User: The target is a DUF177 domain-containing protein from Mycoplasmatota.

Its sequence: MKWTIHELKKKVYSDNEIDQVIDLKAFLSDDFVDLIDISSTSIKGYYEYIKAEDVYAFYLKVQTILTMLCSITLKEVKINLDFDTDLYFSETNDDDDIHLIEGITIDLNPYIFSEIITEKPMRVISPDADKEFHEEKDTIDETEVLENSPFAKLKK

The starting minibinder: MDLKKYLKKMIKKLEKLSSSKRGKKIVKKFKRWMEQILKEDETEDEYNIKIIESYFNQFEKVLKFYKKRKFFKKID

The predicted pose of the binder on its target:
């Protein structure tokens, strides 16, 4: 989801609505141990140009489905995300909350992916995992765990 | 290694990268999640430790992406 600054300036008063489906799968990497997949992502909203600040402001509703791993059983769980976000870009304004435009193009895709990583749950638990967790917890010797280290589980 | 000391070091690294309101929001979310994991799961599972490290790497990558754009402008 990418525009030139020229396109944005030309359309801002007549066609500033955003309604697109994007593919963010290319941003998935091995760093995302519990994030297996991301569906087609729906982006709906609009943008404006704030002339006084020289800022392009994007107001977006993001909808997607994540496939994540259950923290206990490692089973796949589908997670629905539906959230709003604001993204700000400028050629000249160097405020820490405003992203600088590289060249003549604004590409929202990497920023939208970063918002999804921020908004997703940090862990997921399936109903089956809740039963297994209780059984495993009953067998753990609390004294041994505390004495060995805060990372006693890493001894496996 | 002391788990609390390890997590504090991770948080300090992320805070060093977070100058924007969005960067500070990411650090706040990481702190809240770390507290939840330590309270609920007691980090007794090797998989949970790997997840903690994965999220640190994810957020560090995001924050470096935002800072890199600002940093490159100053160099050029």

What is the site like?

Reply: It spans a target helix carrying Tyr111 and Glu115, a short strand, several acidic loops and a loop bearing Met122. The binder's second and third helices lie against it. All structures and binding outcomes here are computed, not measured.

User: Is there any binding benefit from arginine in place of the binder's Ile49?

Reply: No predicted benefit, no harm. Neither side chain at this third-helix position steadily touches the target, although the pose shifts. Ile49 stays.

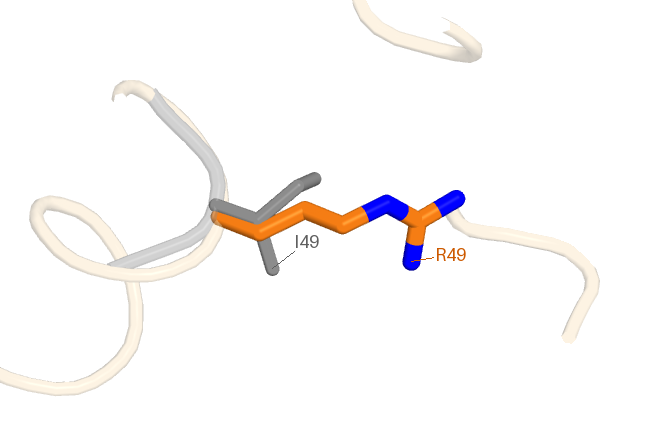
Arginine in place of Ile49, with the old side chain gray and the new orange; target residues, blue in close-ups, are too distant to appear. These views use one predicted model apiece and draw its polar contacts as dashes; the discussion ignores those that don't recur across predictions.

User: How does phenylalanine in place of Tyr66 affect the bound state?

Reply: The modelled bound state is about as stable. Either ring reaches from the third helix to the target's His99 and Tyr111, suggesting the hydroxyl is dispensable. Phenylalanine also meets target Ser114, while binder Arg69 loses target Glu102 and Tyr111. Tyr66 stays.

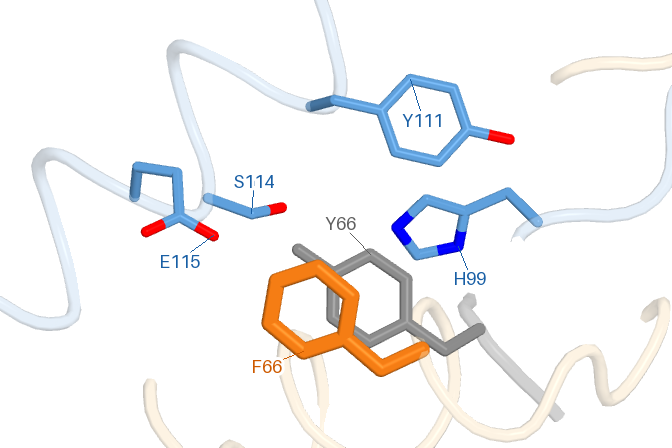
Phenylalanine in place of Tyr66, with target His99, Tyr111, Ser114 and Glu115.

User: Is binding lower or higher with phenylalanine in place of Tyr6?

Reply: Neither; it is predicted to be essentially the same. The pose moves, but neither first-helix ring makes lasting target contact. The swap is dropped.

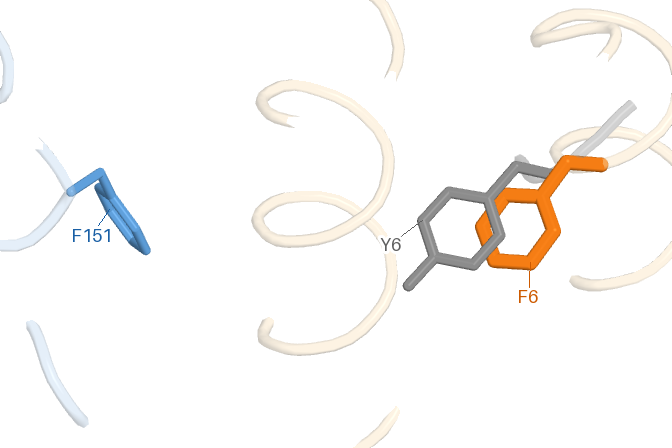
Phenylalanine in place of Tyr6, with target Phe151.

User: Tell me plainly whether valine in place of Ile49, with phenylalanine in place of Lys70, helps or harms.

Reply: Neither, really, in the predictions. Both new third-helix residues lack steady target contacts. Lys70's salt bridge to target Asp96 disappears, so it seems expendable. Neither swap is kept.

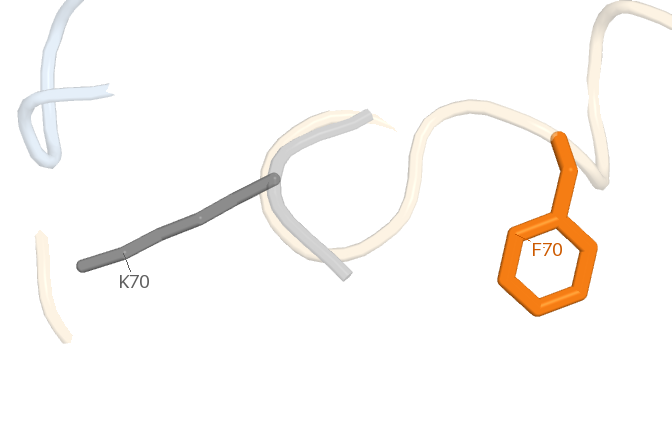
Phenylalanine in place of Lys70, with no target residue nearby.

User: Is arginine in place of Met1 an improvement or a regression over the running best?

Reply: Neither; computed binding is on par. The pose shifts, but this terminal residue has no steady partner either way. Met1 remains.

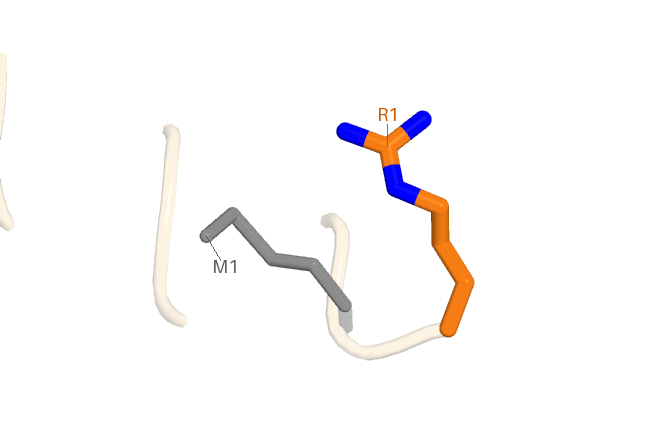
Arginine in place of Met1, with no target residue in range.

User: Is binding better with histidine in place of Tyr6, or not?

Reply: Not better; predicted binding is unchanged. Like the other rings here, histidine holds no target contact. Binder Lys25 loses its salt bridge to target Glu119 at no apparent cost. Tyr6 stays.

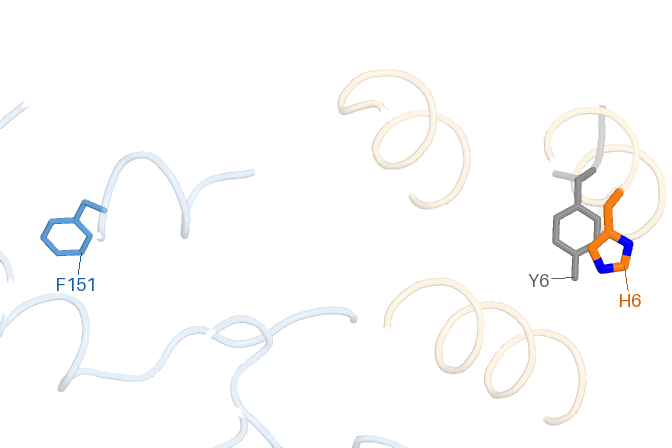
Histidine in place of Tyr6, with target Phe151.

User: Any benefit from arginine in place of Lys21?

Reply: No benefit or harm is expected. Both second-helix residues rest against target Asp97 and hydrogen-bond to it through their backbone, which may explain the tolerance. The starting design remains the running best.

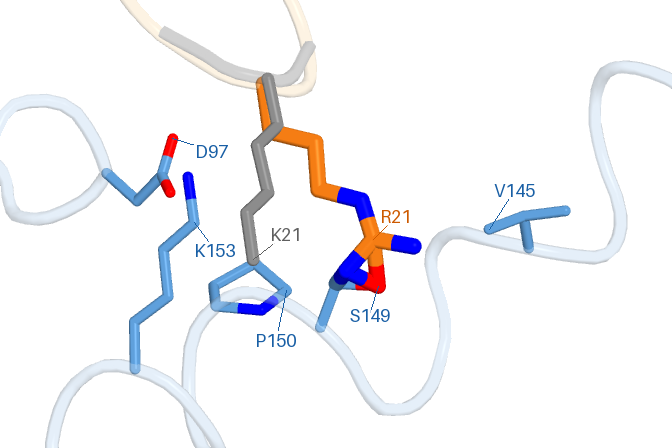
Arginine in place of Lys21, with target Asp97, Val145 and Ser149.

User: How would you characterise the impact of asparagine in place of Tyr47, plus leucine in place of Asn57?

Reply: The bound state is predicted to be stabilised, and this variant becomes the running best. Tyr47's packing against target Ser71 and Leu74 goes, and neither new third-helix residue steadily touches the target. The pose shifts, bringing binder Ser19 against target Asp96. The contacts don't explain the gain, and neither swap can be credited alone.

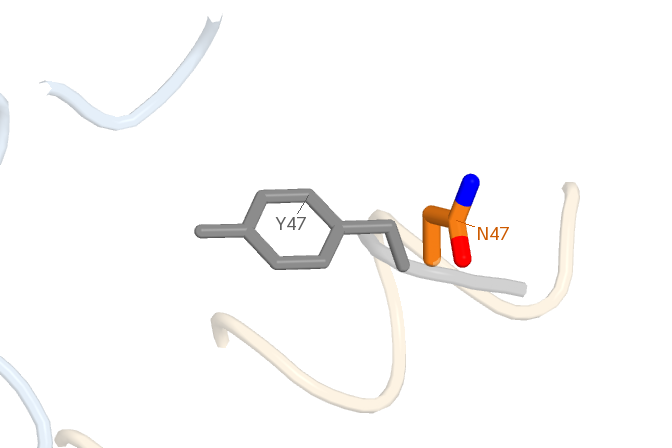
Asparagine in place of Tyr47, with no target residue close enough to show.

User: Is binding lower or higher with histidine in place of Phe65?

Reply: Far lower, as predicted. Phe65, in the third helix, lies against target Pro110 and Tyr111; with histidine, the binder cannot be placed reliably. A smaller, more polar ring probably suits that hydrophobic patch poorly. Phe65 stays.

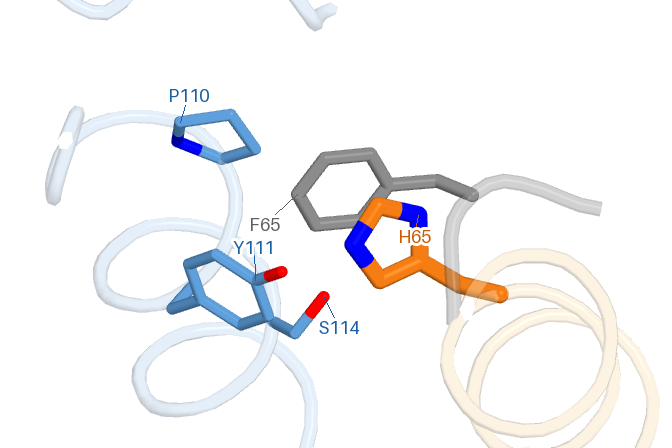
Histidine in place of Phe65, with target Pro110, Tyr111 and Ser114.

User: Does isoleucine in place of Phe65, with methionine in place of Arg69, help or harm?

Reply: It harms predicted binding greatly, so both are dropped. Phe65 covers target Pro110 and Tyr111, and Arg69, a turn along, touches target Leu100; the variant has no dependable pose. Branched isoleucine may be a poor substitute for a flat ring, though methionine could share the blame.

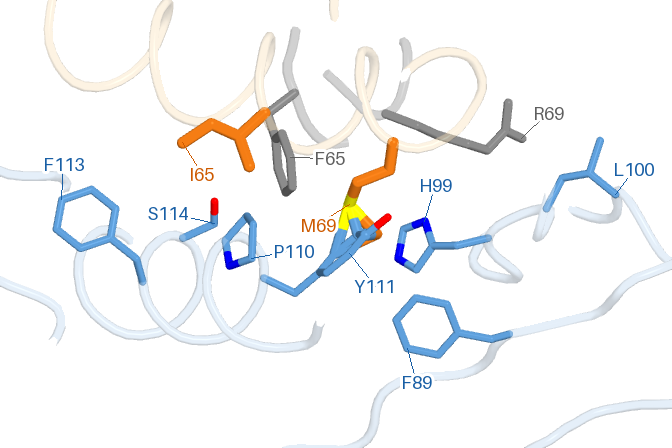
Isoleucine in place of Phe65 and methionine in place of Arg69, with target Leu100, Pro110 and Tyr111.

User: Is threonine in place of Lys21, with methionine in place of Lys29, an improvement or a regression?

Reply: A large predicted regression. Thr21 keeps the backbone hydrogen bond to target Asp97 and adds one from its side chain. Further along the second helix, Lys29 bonds to target Thr118's backbone and leans on target Met122, whereas methionine only grazes them in a shifted pose. Losing that amine is the likelier cause, though it isn't isolated. Both lysines stay.

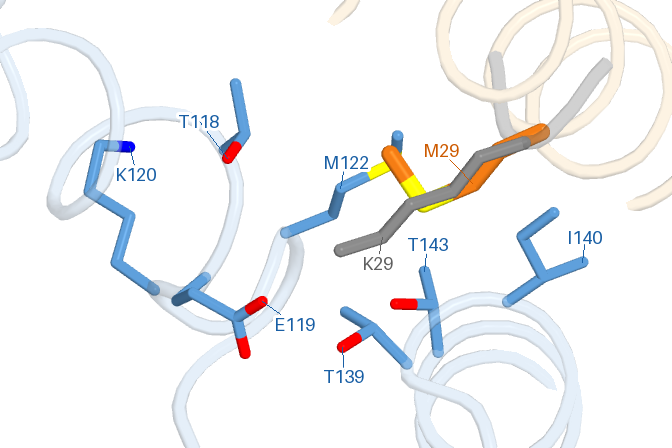
Methionine in place of Lys29, with target Thr118, Glu119, Lys120 and Met122.

User: Is binding better with histidine in place of Lys61?

Reply: No, it's predicted to be worse. This third-helix lysine forms a salt bridge with target Asp31. Histidine still touches target Phe32 but offers Asp31 only a hydrogen bond. Being mostly uncharged, it probably suits the acidic loop less well. Lys61 stays.

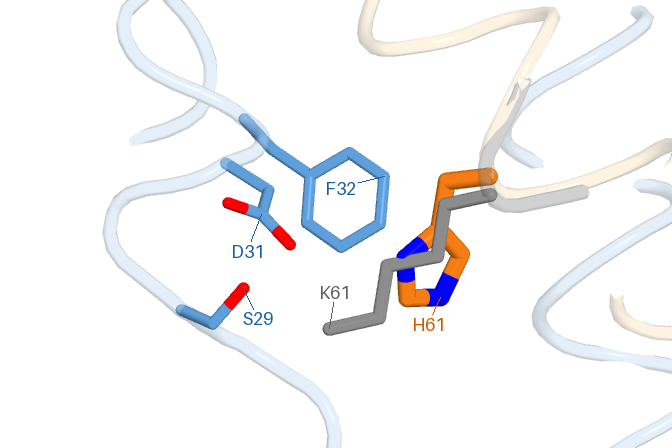
Histidine in place of Lys61, with target Ser29, Asp31 and Phe32.

User: Any binding benefit from lysine in place of Ile75?

Reply: None predicted, and no harm. Neither residue in the binder's tail engages the target consistently, and Ile75 remains.

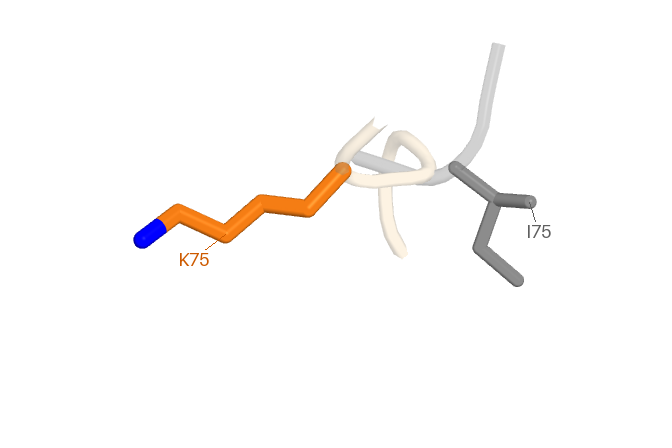
Lysine in place of Ile75, with no target residue nearby.

User: What does lysine in place of Arg22 do to the bound state?

Reply: It stabilises the modelled complex and joins the running best. From the second helix, arginine pairs with target Glu115 and Glu119 and bonds to Thr118. Lysine keeps Glu115 and, in a shifted pose, hydrogen-bonds to the target's Thr85 and Asp86 backbone. Its compact amine may fit better between strand and helix.

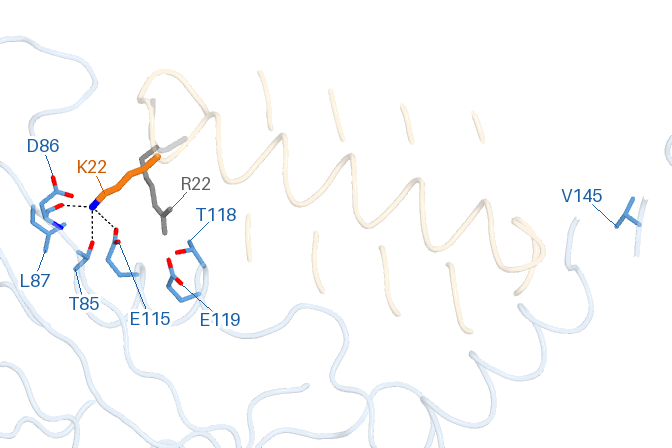
Lysine in place of Arg22, with target Thr85, Asp86, Glu115 and Glu119.

User: Is binding lower or higher with asparagine in place of Asp45?

Reply: Essentially the same, by prediction. The pose and some distant contacts change, but this loop position has no steady target partner, charged or neutral. Asp45 stays.

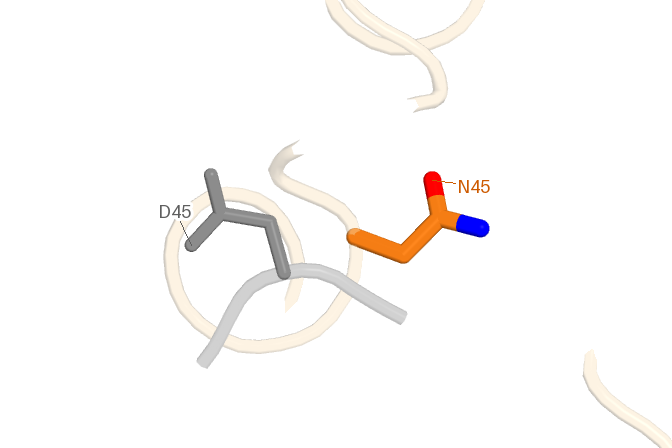
Asparagine in place of Asp45, with no target residue in range.

User: Plainly, does asparagine in place of Tyr55 help or harm?

Reply: It helps predicted binding and is carried forward. Both third-helix residues touch target Met122 and hydrogen-bond to its backbone, but asparagine gives up tyrosine's contacts with target Asp34. A smaller polar side chain may sit more comfortably, though the contacts alone don't explain the gain.

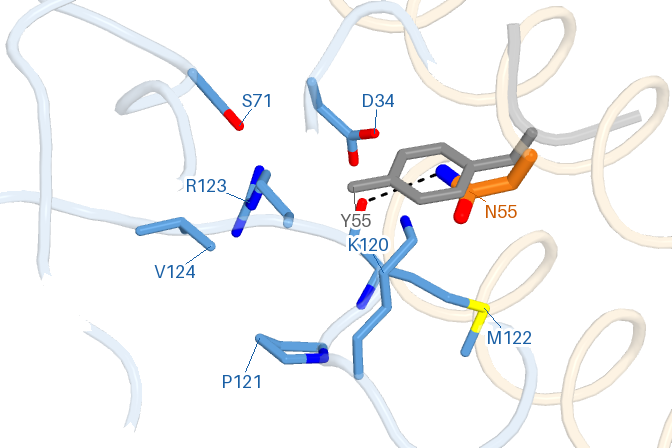
Asparagine in place of Tyr55, with target Asp34, Lys120 and Met122.

User: Is tryptophan in place of Phe59 an improvement or a regression?

Reply: A predicted regression, so Phe59 stays. In the third helix, phenylalanine meets target Met122, and tryptophan reaches Thr118 as well. Other packing appears, but binder Lys29 loses its hold on target Met122. The larger ring may crowd this spot.

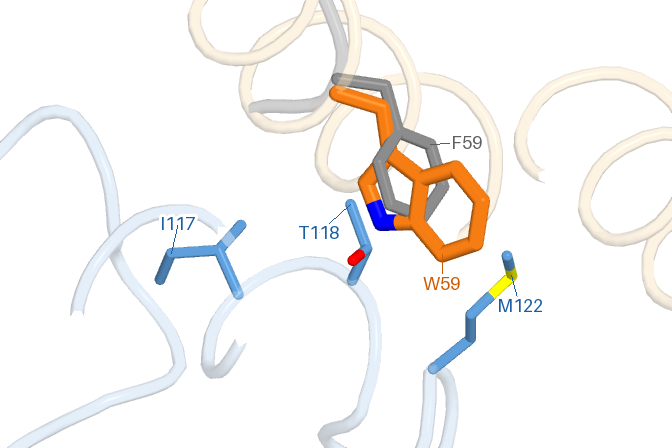
Tryptophan in place of Phe59, with target Ile117, Thr118 and Met122.

User: Which design is best overall?

Reply: The one with lysine in place of Arg22, asparagine in place of both Tyr47 and Tyr55, and leucine in place of Asn57. Its predicted binding is far better than the starting design's, with a confidently modelled interface.

Its sequence: MDLKKYLKKMIKKLEKLSSSKKGKKIVKKFKRWMEQILKEDETEDENNIKIIESNFLQFEKVLKFYKKRKFFKKID

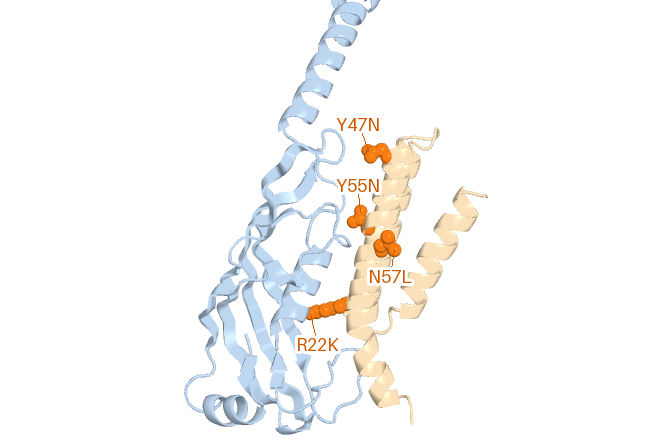
The final complex, with the target pale blue, the binder pale orange and the changed side chains as orange spheres.

User: What does this target want from a binder?

Reply: The predictions favor nonpolar packing bordered by positive charges. On the binder's third helix, that means Phe65 against target Pro110 and Tyr111, tyrosine or phenylalanine at 66 against target His99, Phe59 against target Met122, and Lys61 paired with target Asp31. On the second helix, they favor Lys22 linking the target's strand to its Glu115, and probably Lys29 reaching target Thr118's backbone.

They also favor small, polar Asn55 beside target Met122, and Asn47 with Leu57 as a pair; in the final complex, Asn47 bonds to target Ser71's backbone. They argue against histidine at binder position 61 or 65, tryptophan at 59, and the paired swaps at 65 and 69 or 21 and 29. Single swaps away from the interface make little predicted difference.